Target, a STAS-like domain-containing protein from an unclassified Rhodoferax: MTTQIALHQYAIGRMLCMRCSAVPIRKTIELAFENEREVIVNFTGVEVTQSFVDELLGALILRDGPEIMQRLILKGCSEQTRGIVKFVAADRAEQFLLATH

Starting nanobody (VHH), numbered sequentially along the chain: QVQLVESGGGLVQAGASLRLSCAASGSTKGGLIITVGWYRQAPGKQRELVAAIEVLFNSENYADSVKGRFTISRDRAKNMVYLQMNSLKPEDTAVYYCNFKFLYGRGTYDSWGQGTQVTVSS

A model of the two together, with the target as the first chain:
């Protein structure tokens, strides 16, 4: 059974914009990874900021490397959200490479 | 570098099916895989996209000429990419290439296989 994390359950209104809002969600992802190969993160109905995405996903990439993204399925991303995710993932993957050679 | 090896090509009759496989091996060296896919090249023509998966969002894209007939899929655990080709037409005759696109720093890098021949006779 694959765990699905619906981001709208954490939003006030339609926005998730704060790093502090991302931290408990990231910890939920990390806990789910103990029991699941893949985790679904559902962005439907929610707009996000770069800061939120960086704390949610960027921190995972920086700690574990860009291959951790293969364990996530990102559903319901708007075009704006897709752009933010690509930017954050590229930036943190580059930083991971520089830190590890 | 990632090395890609295609298999599953061959000579078939029009209307038949084939399944292509692409095995990926080697190191990404911290690059982020963003697209996996299949391209094809017929003699005297340019290489063209057949099907691709945008990995971050698990979304599929197909050339118009193959929609409804071809299906791309991926086995993330085995680093395999597949192309199921149904209702083959002589126009599908080409060398089929597996492609992985990586985001590496701020640039992209493509890895290509050597290709597998698909020939569809009438």
């Amino acid at each position: 059974m694959t765990t699905q994390i619906a981001l709208h359950q954490y939003a006030i209104g339609r926005m998730l914009c704060m790093r502090c809002s991302a931290v408990p969600i990231r910890k939920t992802i990390e806990l789910a990874f103990e029991n699941e190969r893949e985790v679904i993160v559902n962005f439907t109905g929610v707009e996000v900021t770069q800061s939120f995405v960086d704390e949610l996903l960027g921190a995972l990439i920086l700690r574990d490397g860009p291959e951790i993204m293969q364990r996530l399925i990102l559903k319901g991303c708007s075009e704006q959200t897709r752009g933010i995710v690509k930017f954050v993932a590229a930036d943190r993957a580059e930083q991971f490479l520089l830190a590890t050679h | 570098q990632v090395q890609l090896v295609e298999s599953g090509g061959g000579l078939v009759q029009a209307g038949a099916s084939l399944r292509l496989s692409c095995a990926a091996s080697g190191s990404t060296k911290g690059g982020l895989i963003i697209t996996v896919g299949w391209y094809r090249q017929a003699p005297g023509k340019q290489r063209e996209l057949v099907a691709a998966i945008e990995v971050l969002f698990n979304s599929e894209n197909y050339a118009d000429s193959v929609k409804g007939r071809f299906t791309i899929s991926r086995d993330r655990a085995k680093n395999m990419v597949y192309l199921q080709m149904n209702s083959l037409k002589p126009e599908d005759t080409a060398v089929y290439y597996c492609n992985f696109k990586f985001l590496y720093g701020r640039g992209t890098y493509d890895s290509w296989g050597q290709g597998t021949q698909v020939t569809v006779s009438s």

All structures and binding changes described here were predicted by computation, not observed in experiments.

## Step 1: F57->A

With F57->A, the binder's predicted binding to the target dropped sharply. F57, in CDR2, had rested against target residues L74, C77, R82, V85 and K86, and the alanine variant could not be placed on the target with confidence. A methyl group probably left most of this largely nonpolar patch uncovered. The starting design remained the incumbent.

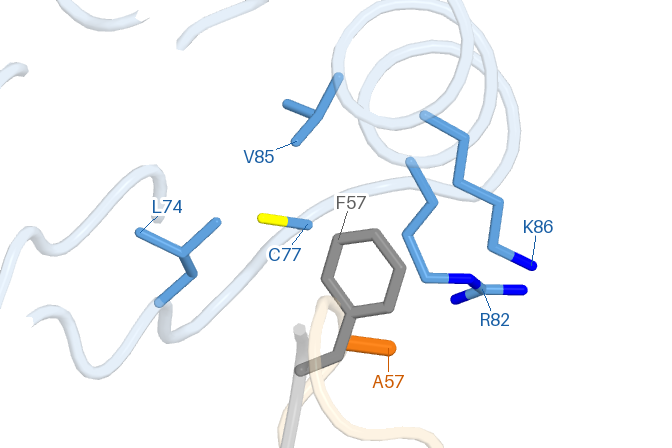
F57->A beside target L74, C77, R82, V85 and K86, with the old side chain in gray, the new one in orange and target residues in blue. The close-ups each come from a single predicted structure, whose polar contacts are dashed; only those that persist from model to model count as bonds in the text.

## Step 2: K29->T

In the model, K29->T rendered the binder about as sticky toward the target as before. In CDR1, the lysine had only grazed target L97, and the threonine only grazed target E67, so there seemed little to gain or lose. The mutation was not kept.

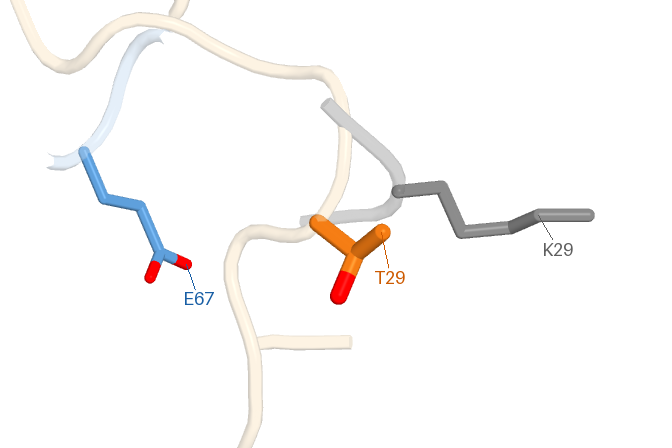
K29->T near target E67.

## Step 3: F57->I + G105->S

F57->I + G105->S made predicted binding weaker. The variant had no reliable placement, and the incumbent stayed. Isoleucine is hydrophobic but may have been too small to replace the ring against target L74, V85 and their neighbors. The mutation in CDR3, where G105 had brushed target A90 and E94, could also have contributed.

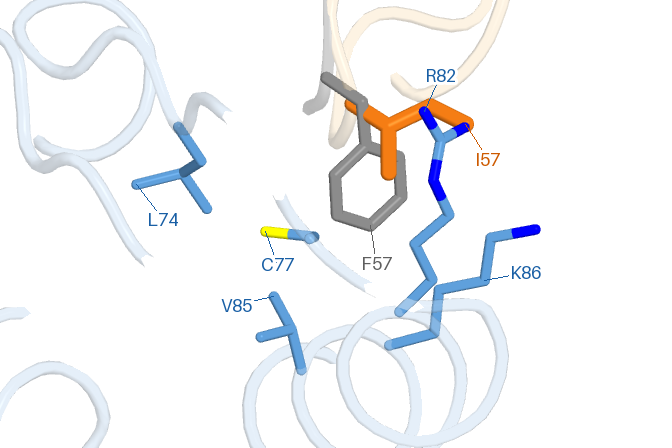
F57->I laid onto the earlier design's pose, with target L74, C77, R82, V85 and K86.

## Step 4: G31->S + L56->V

G31->S + L56->V gave a design predicted to bind better than the incumbent. In CDR2, V56 kept the leucine's contact with target M69 and added both packing and a backbone-to-backbone hydrogen bond with target L74. Valine favors an extended backbone, which may have helped it pair with that strand. In CDR1, S31 lightly touched target P66, E67 and Q70, where glycine had made no lasting contact.

Elsewhere, binder I33, R76 and R106 gained packing against target Q70, E38 and E94, respectively, while binder L32 lost target A89. Both mutations were carried forward, and neither could be credited alone.

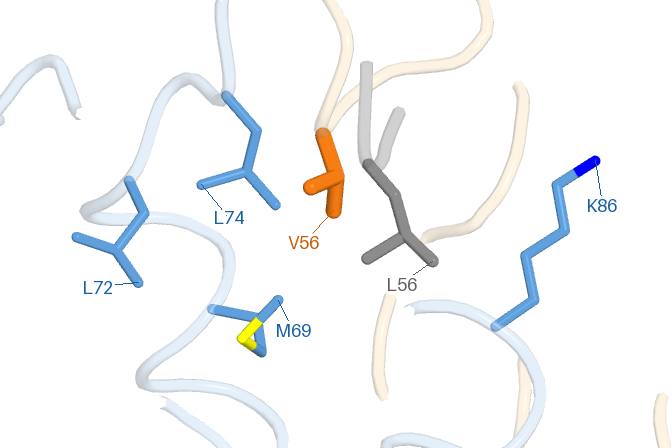
L56->V among target M69, L72, L74 and K86.

## Step 5: N58->D

Given N58->D, predicted binding rose. This CDR2 position skimmed target I73 both before and after, so the contacts did not explain the gain. A negative charge may have suited a surface that carried target K75, R82 and K86. The variant became the incumbent.

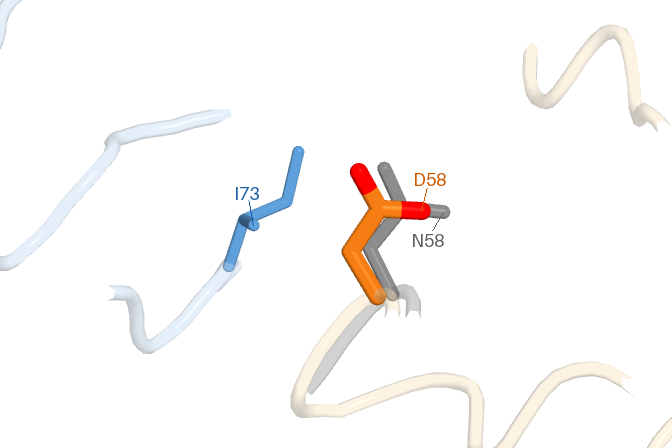
N58->D next to target I73.

## Step 6: L32->F

L32->F rendered the binder stickier toward the target in the prediction. In CDR1, leucine had lain against target P66, M69 and Q70. Phenylalanine kept these and also reached target A89, and bridging the two helical stretches with a hydrophobic side chain plausibly accounted for the improvement. F32 was carried forward.

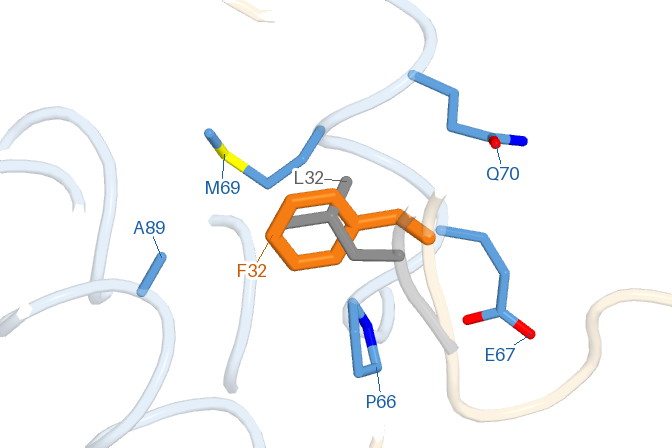
L32->F with target P66, E67, M69, Q70 and A89.

## Step 7: S31->N + V56->W

S31->N + V56->W made computed binding much weaker. Tryptophan retained target M69 and the backbone hydrogen bond with L74, but its side chain left L74 for target V85, K86 and A89. Binder N31 made no stable contact, and binder F32 and I33 both lost their hold on target Q70, although binder R106 gained a salt bridge to target E94. The bulky indole may have displaced CDR1, or N31 may have altered that loop directly. Neither mutation was kept.

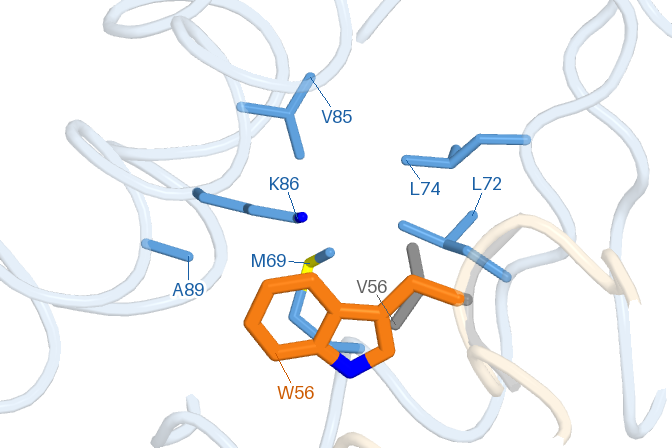
V56->W among target M69, L72, L74, V85, K86 and A89.

## Step 8: S31->V + I33->F

With S31->V + I33->F, the design was predicted to be a far poorer binder than the incumbent. F33 still leaned on target Q70 but lacked the backbone hydrogen bond that I33 had made to it, and V31 touched the target only lightly. Binder F32 lost Q70 too, while binder R106 traded its salt bridge with target D91 and its backbone hydrogen bond to E94 for a salt bridge with E94. Extra bulk on either side of F32 may have unseated CDR1. The pair was discarded.

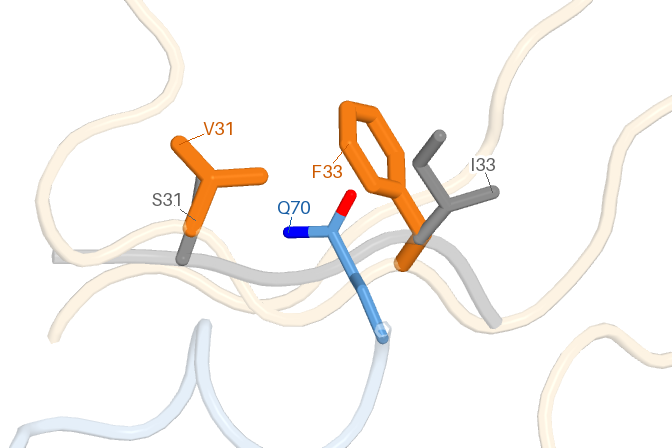
S31->V + I33->F near target Q70.

## Step 9: S59->E + R106->H

Predicted binding stayed about level with S59->E + R106->H. In CDR2, E59 replaced the serine's hydrogen bond to target R82 with a salt bridge, but binder E54 lost its bridges to target R82 and K86. In CDR3, H106 made a hydrogen bond to target D91 in place of the arginine's salt bridge, held on to E94 and added packing against F87 and A90. Gains and losses may have cancelled, and the incumbent stood.

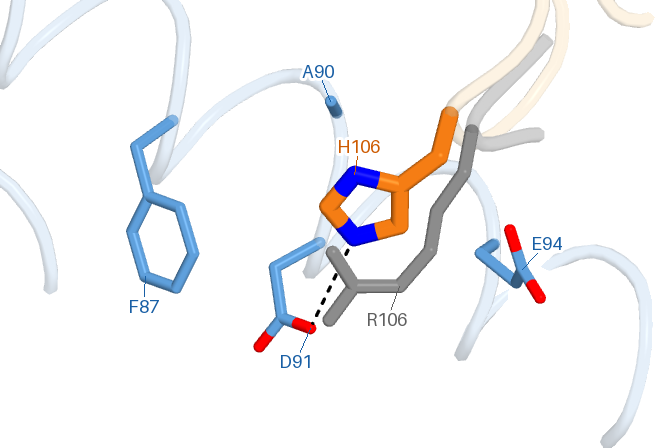
R106->H with target F87, A90, D91 and E94.

## Step 10: F57->A + G105->Q

F57->A + G105->Q left the modelled binder far less sticky toward the target. No trustworthy bound arrangement emerged, and the pair was dropped. G105 had only skirted target A90, A93, E94 and L97, whereas F57 had been well seated. Since F57->A alone had done similar damage in step 1, losing the ring was probably sufficient, and the glutamine's effect remained unknown.

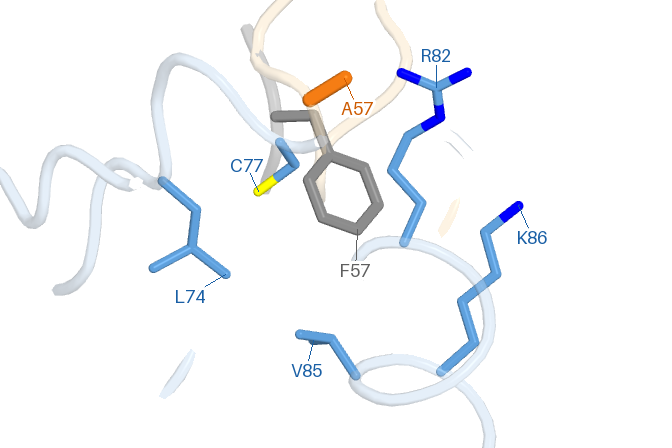
F57->A beside target L74, C77, R82, V85 and K86.

## Step 11: T28->I + K29->P

T28->I + K29->P made no appreciable difference to predicted binding. Both CDR1 positions had only glancing contact with target E67, before and after. As in step 2, this stretch appeared peripheral, here tolerating even a proline. The incumbent was unchanged.

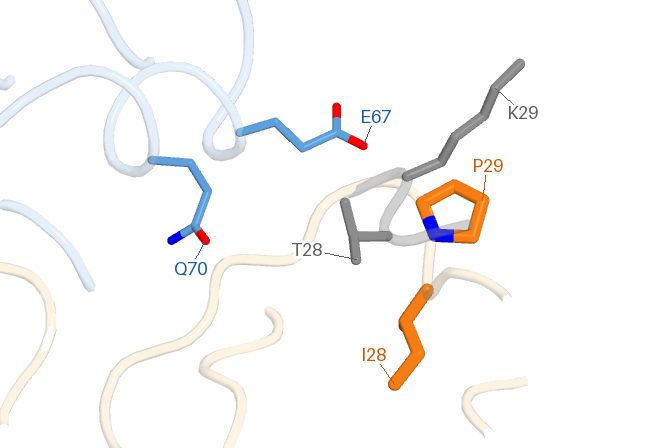
T28->I + K29->P near target E67 and Q70.

## Step 12: D58->S + Y104->F

D58->S + Y104->F yielded a poorer predicted binder than the incumbent. S58 still brushed target I73 but lost the aspartate's slight contact with target K75. In CDR3, F104 sat against target L97 as tyrosine had. Backbone hydrogen bonds from binder I33 to target Q70 and from binder R106 to target E94 disappeared, though R106 gained a salt bridge to E94.

Losing the negative charge near K75 would fit step 5, but the missing tyrosine hydroxyl could also have mattered. Neither mutation was retained.

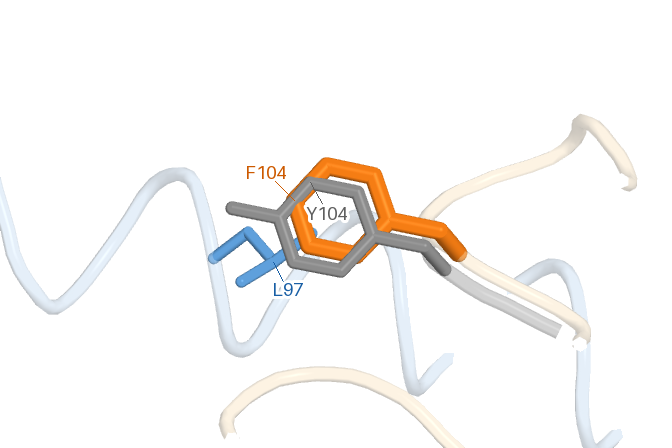
Y104->F against target L97.

## Step 13: F32->I

Given F32->I, computed binding held roughly steady. Isoleucine gave up target Q70 but still spanned P66, M69 and A89, which suggested that hydrophobic reach to A89 mattered more than aromaticity. Binder I33 and R106 lost their backbone hydrogen bonds to the target, and the R106 salt bridge moved from target D91 to E94, with no evident net cost. F32 stayed.

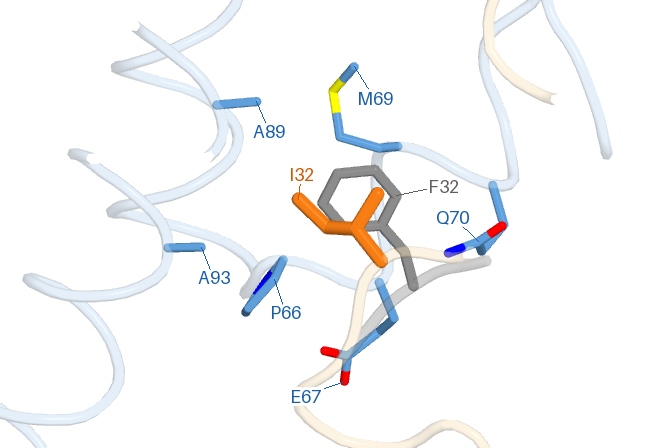
F32->I with target P66, E67, M69, Q70, A89 and A93.

## Step 14: Y104->W

Y104->W weakened predicted binding. The larger ring met target L97, just as tyrosine had, and found no new partner. Nearby, binder R106 exchanged its backbone hydrogen bond to target E94 for a salt bridge, but that had also happened without penalty in step 13, so the contacts offered no clear explanation. The incumbent kept Y104.

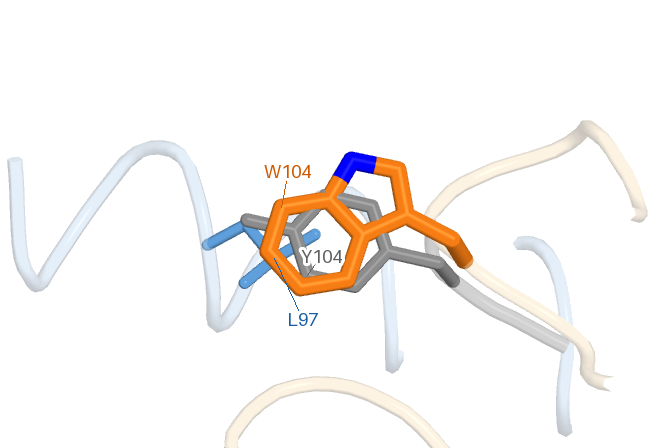
Y104->W against target L97.

## Step 15: S31->K

With S31->K, the design was expected to bind less well than the incumbent. Although lysine came near the acidic target E67, it formed no salt bridge and merely grazed P66, E67 and Q70. Binder F32 lost its packing with target P66 and Q70, and binder I33 its backbone hydrogen bond to Q70, while binder R106 gained a salt bridge to target E94. The longer side chain probably disturbed its neighbors, in keeping with steps 7 and 8. S31 stayed.

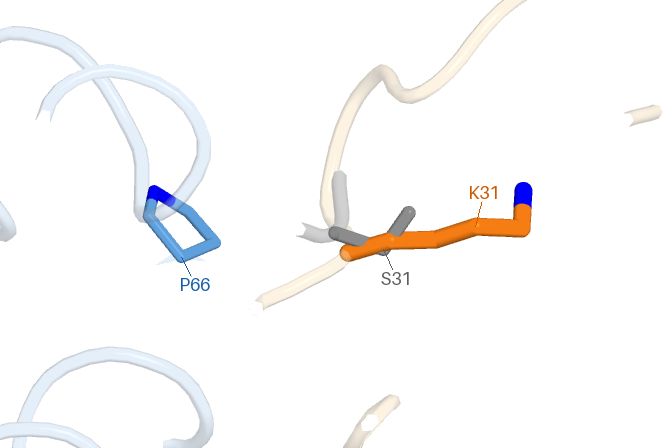
S31->K near target P66.

## Step 16: L103->R + G105->D

Modelled binding remained about level with L103->R + G105->D. In CDR3, R103 lay against target A90 as leucine had. D105 gained packing with target L97 but put a negative charge close to target E94, possibly offsetting any benefit. Binder F32 swapped target Q70 for A93, and binder R106 gave up its D91 salt bridge and E94 backbone hydrogen bond for a bridge to E94. The pair was not adopted.

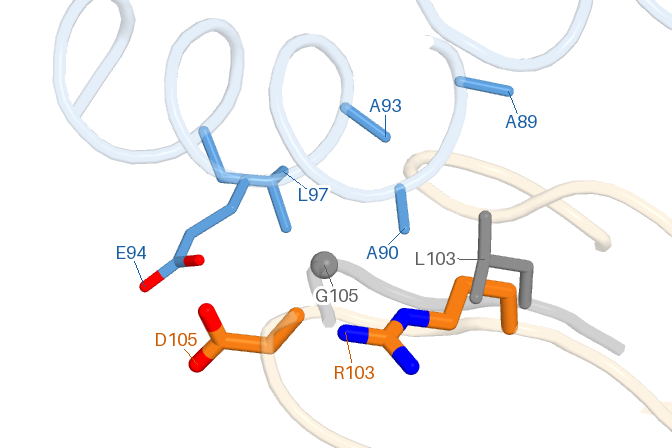
L103->R + G105->D along target A89, A90, A93, E94 and L97.

## Step 17: L103->E

L103->E left the binder's predicted stickiness essentially unchanged. Glutamate also rested on target A90, and binder R106 rearranged as in step 16. With either charge tolerated, the contact seemed to rely on the side chain's nonpolar stem more than its tip. The incumbent stood.

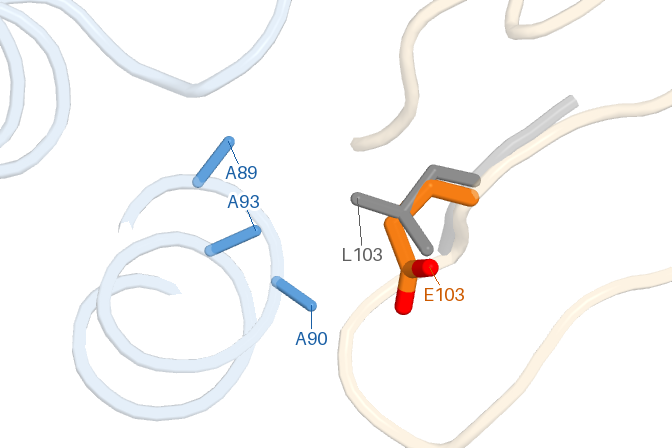
L103->E beside target A89, A90 and A93.

## Step 18: E60->T + L103->Q

E60->T + L103->Q made predicted binding stronger. Q103 preserved the contact with target A90, and position 60 in CDR2 had no persistent target contact as either residue. The contacts therefore did not account for the gain, nor could it be assigned to one mutation. Both entered the incumbent.

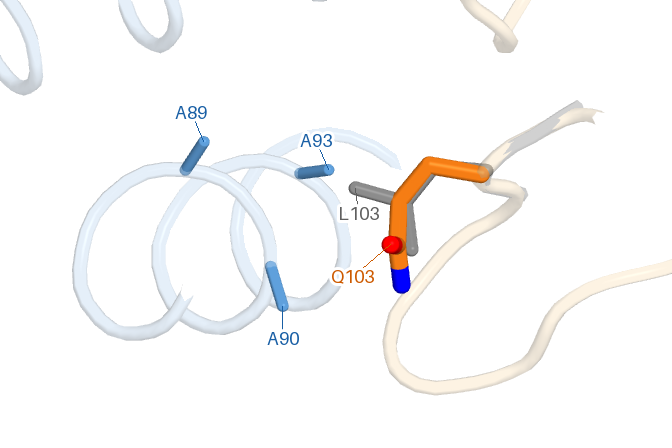
L103->Q beside target A89, A90 and A93.

## Step 19: I33->T + Y109->L

I33->T + Y109->L produced a design predicted to bind more poorly than the incumbent. T33 lost both the packing and the backbone hydrogen bond with target Q70, which instead formed hydrogen bonds with binder T28 and S31. Binder F32, V56 and Q103 also lost packing against target Q70, M69 and A90, respectively.

Position 109 in CDR3 had no stable target contact either way, making the smaller, polar T33 the likelier cause, though it was not tested alone. Neither mutation was kept.

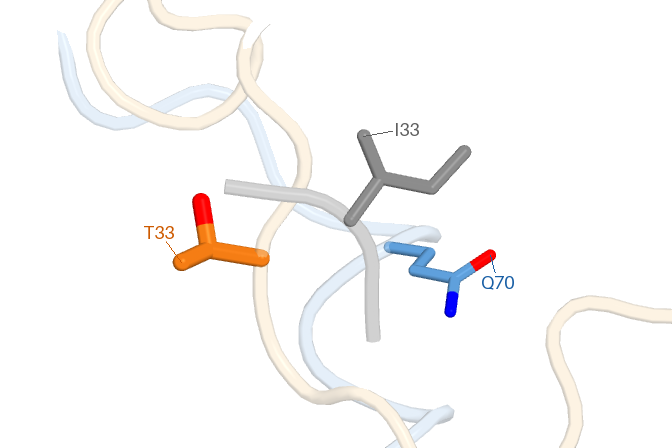
I33->T near target Q70.

## The resulting design

The best design was the incumbent from step 18, carrying G31->S + L32->F + L56->V + N58->D + E60->T + L103->Q. It was predicted to bind far better than the starting nanobody, and its interface was modelled with confidence.

Final sequence: QVQLVESGGGLVQAGASLRLSCAASGSTKGSFIITVGWYRQAPGKQRELVAAIEVVFDSTNYADSVKGRFTISRDRAKNMVYLQMNSLKPEDTAVYYCNFKFQYGRGTYDSWGQGTQVTVSS

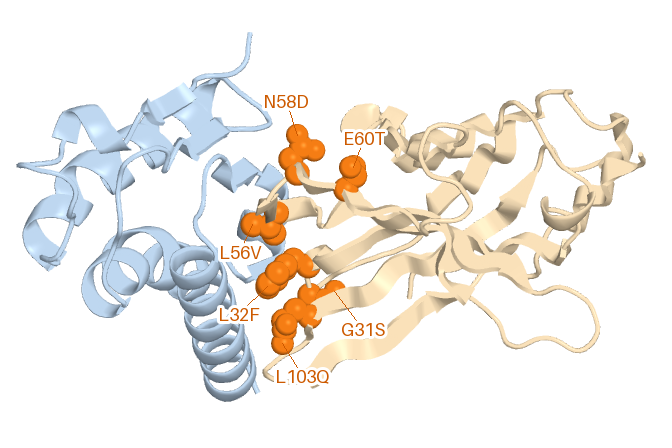
The whole final complex, with the target in pale blue, the binder in pale orange and side chains that differ from the start as orange spheres.

## What the predictions favored

The clearest preference was for phenylalanine at binder position 57, against target L74, C77, R82, V85 and K86. Beside it, the favored CDR2 had a compact valine at 56, paired backbone to backbone with target L74, and an aspartate at 58 near target I73 and K75. Binder E54 and S59 supplied polar partners for target R82, with E54 also reaching K86, and the binder's framework R76 formed a salt bridge with target E38.

In CDR1, the predictions favored a hydrophobic residue at 32 that reached from target P66 and M69 to A89, as phenylalanine and isoleucine both did. It was flanked by a small serine at 31 and an isoleucine at 33 that held target Q70. In CDR3, tyrosine was preferred at 104 against target L97, and R106 engaged the acidic target D91 and E94 in more than one way. Binder positions 28, 29 and 103 tolerated varied chemistry.

The predictions argued against shrinking binder F57, placing lysine at 31 or enlarging Y104 to tryptophan. Tryptophan at 56, serine at 58, phenylalanine or threonine at 33, and asparagine or valine at 31 also looked best avoided, though each was seen only alongside a second mutation.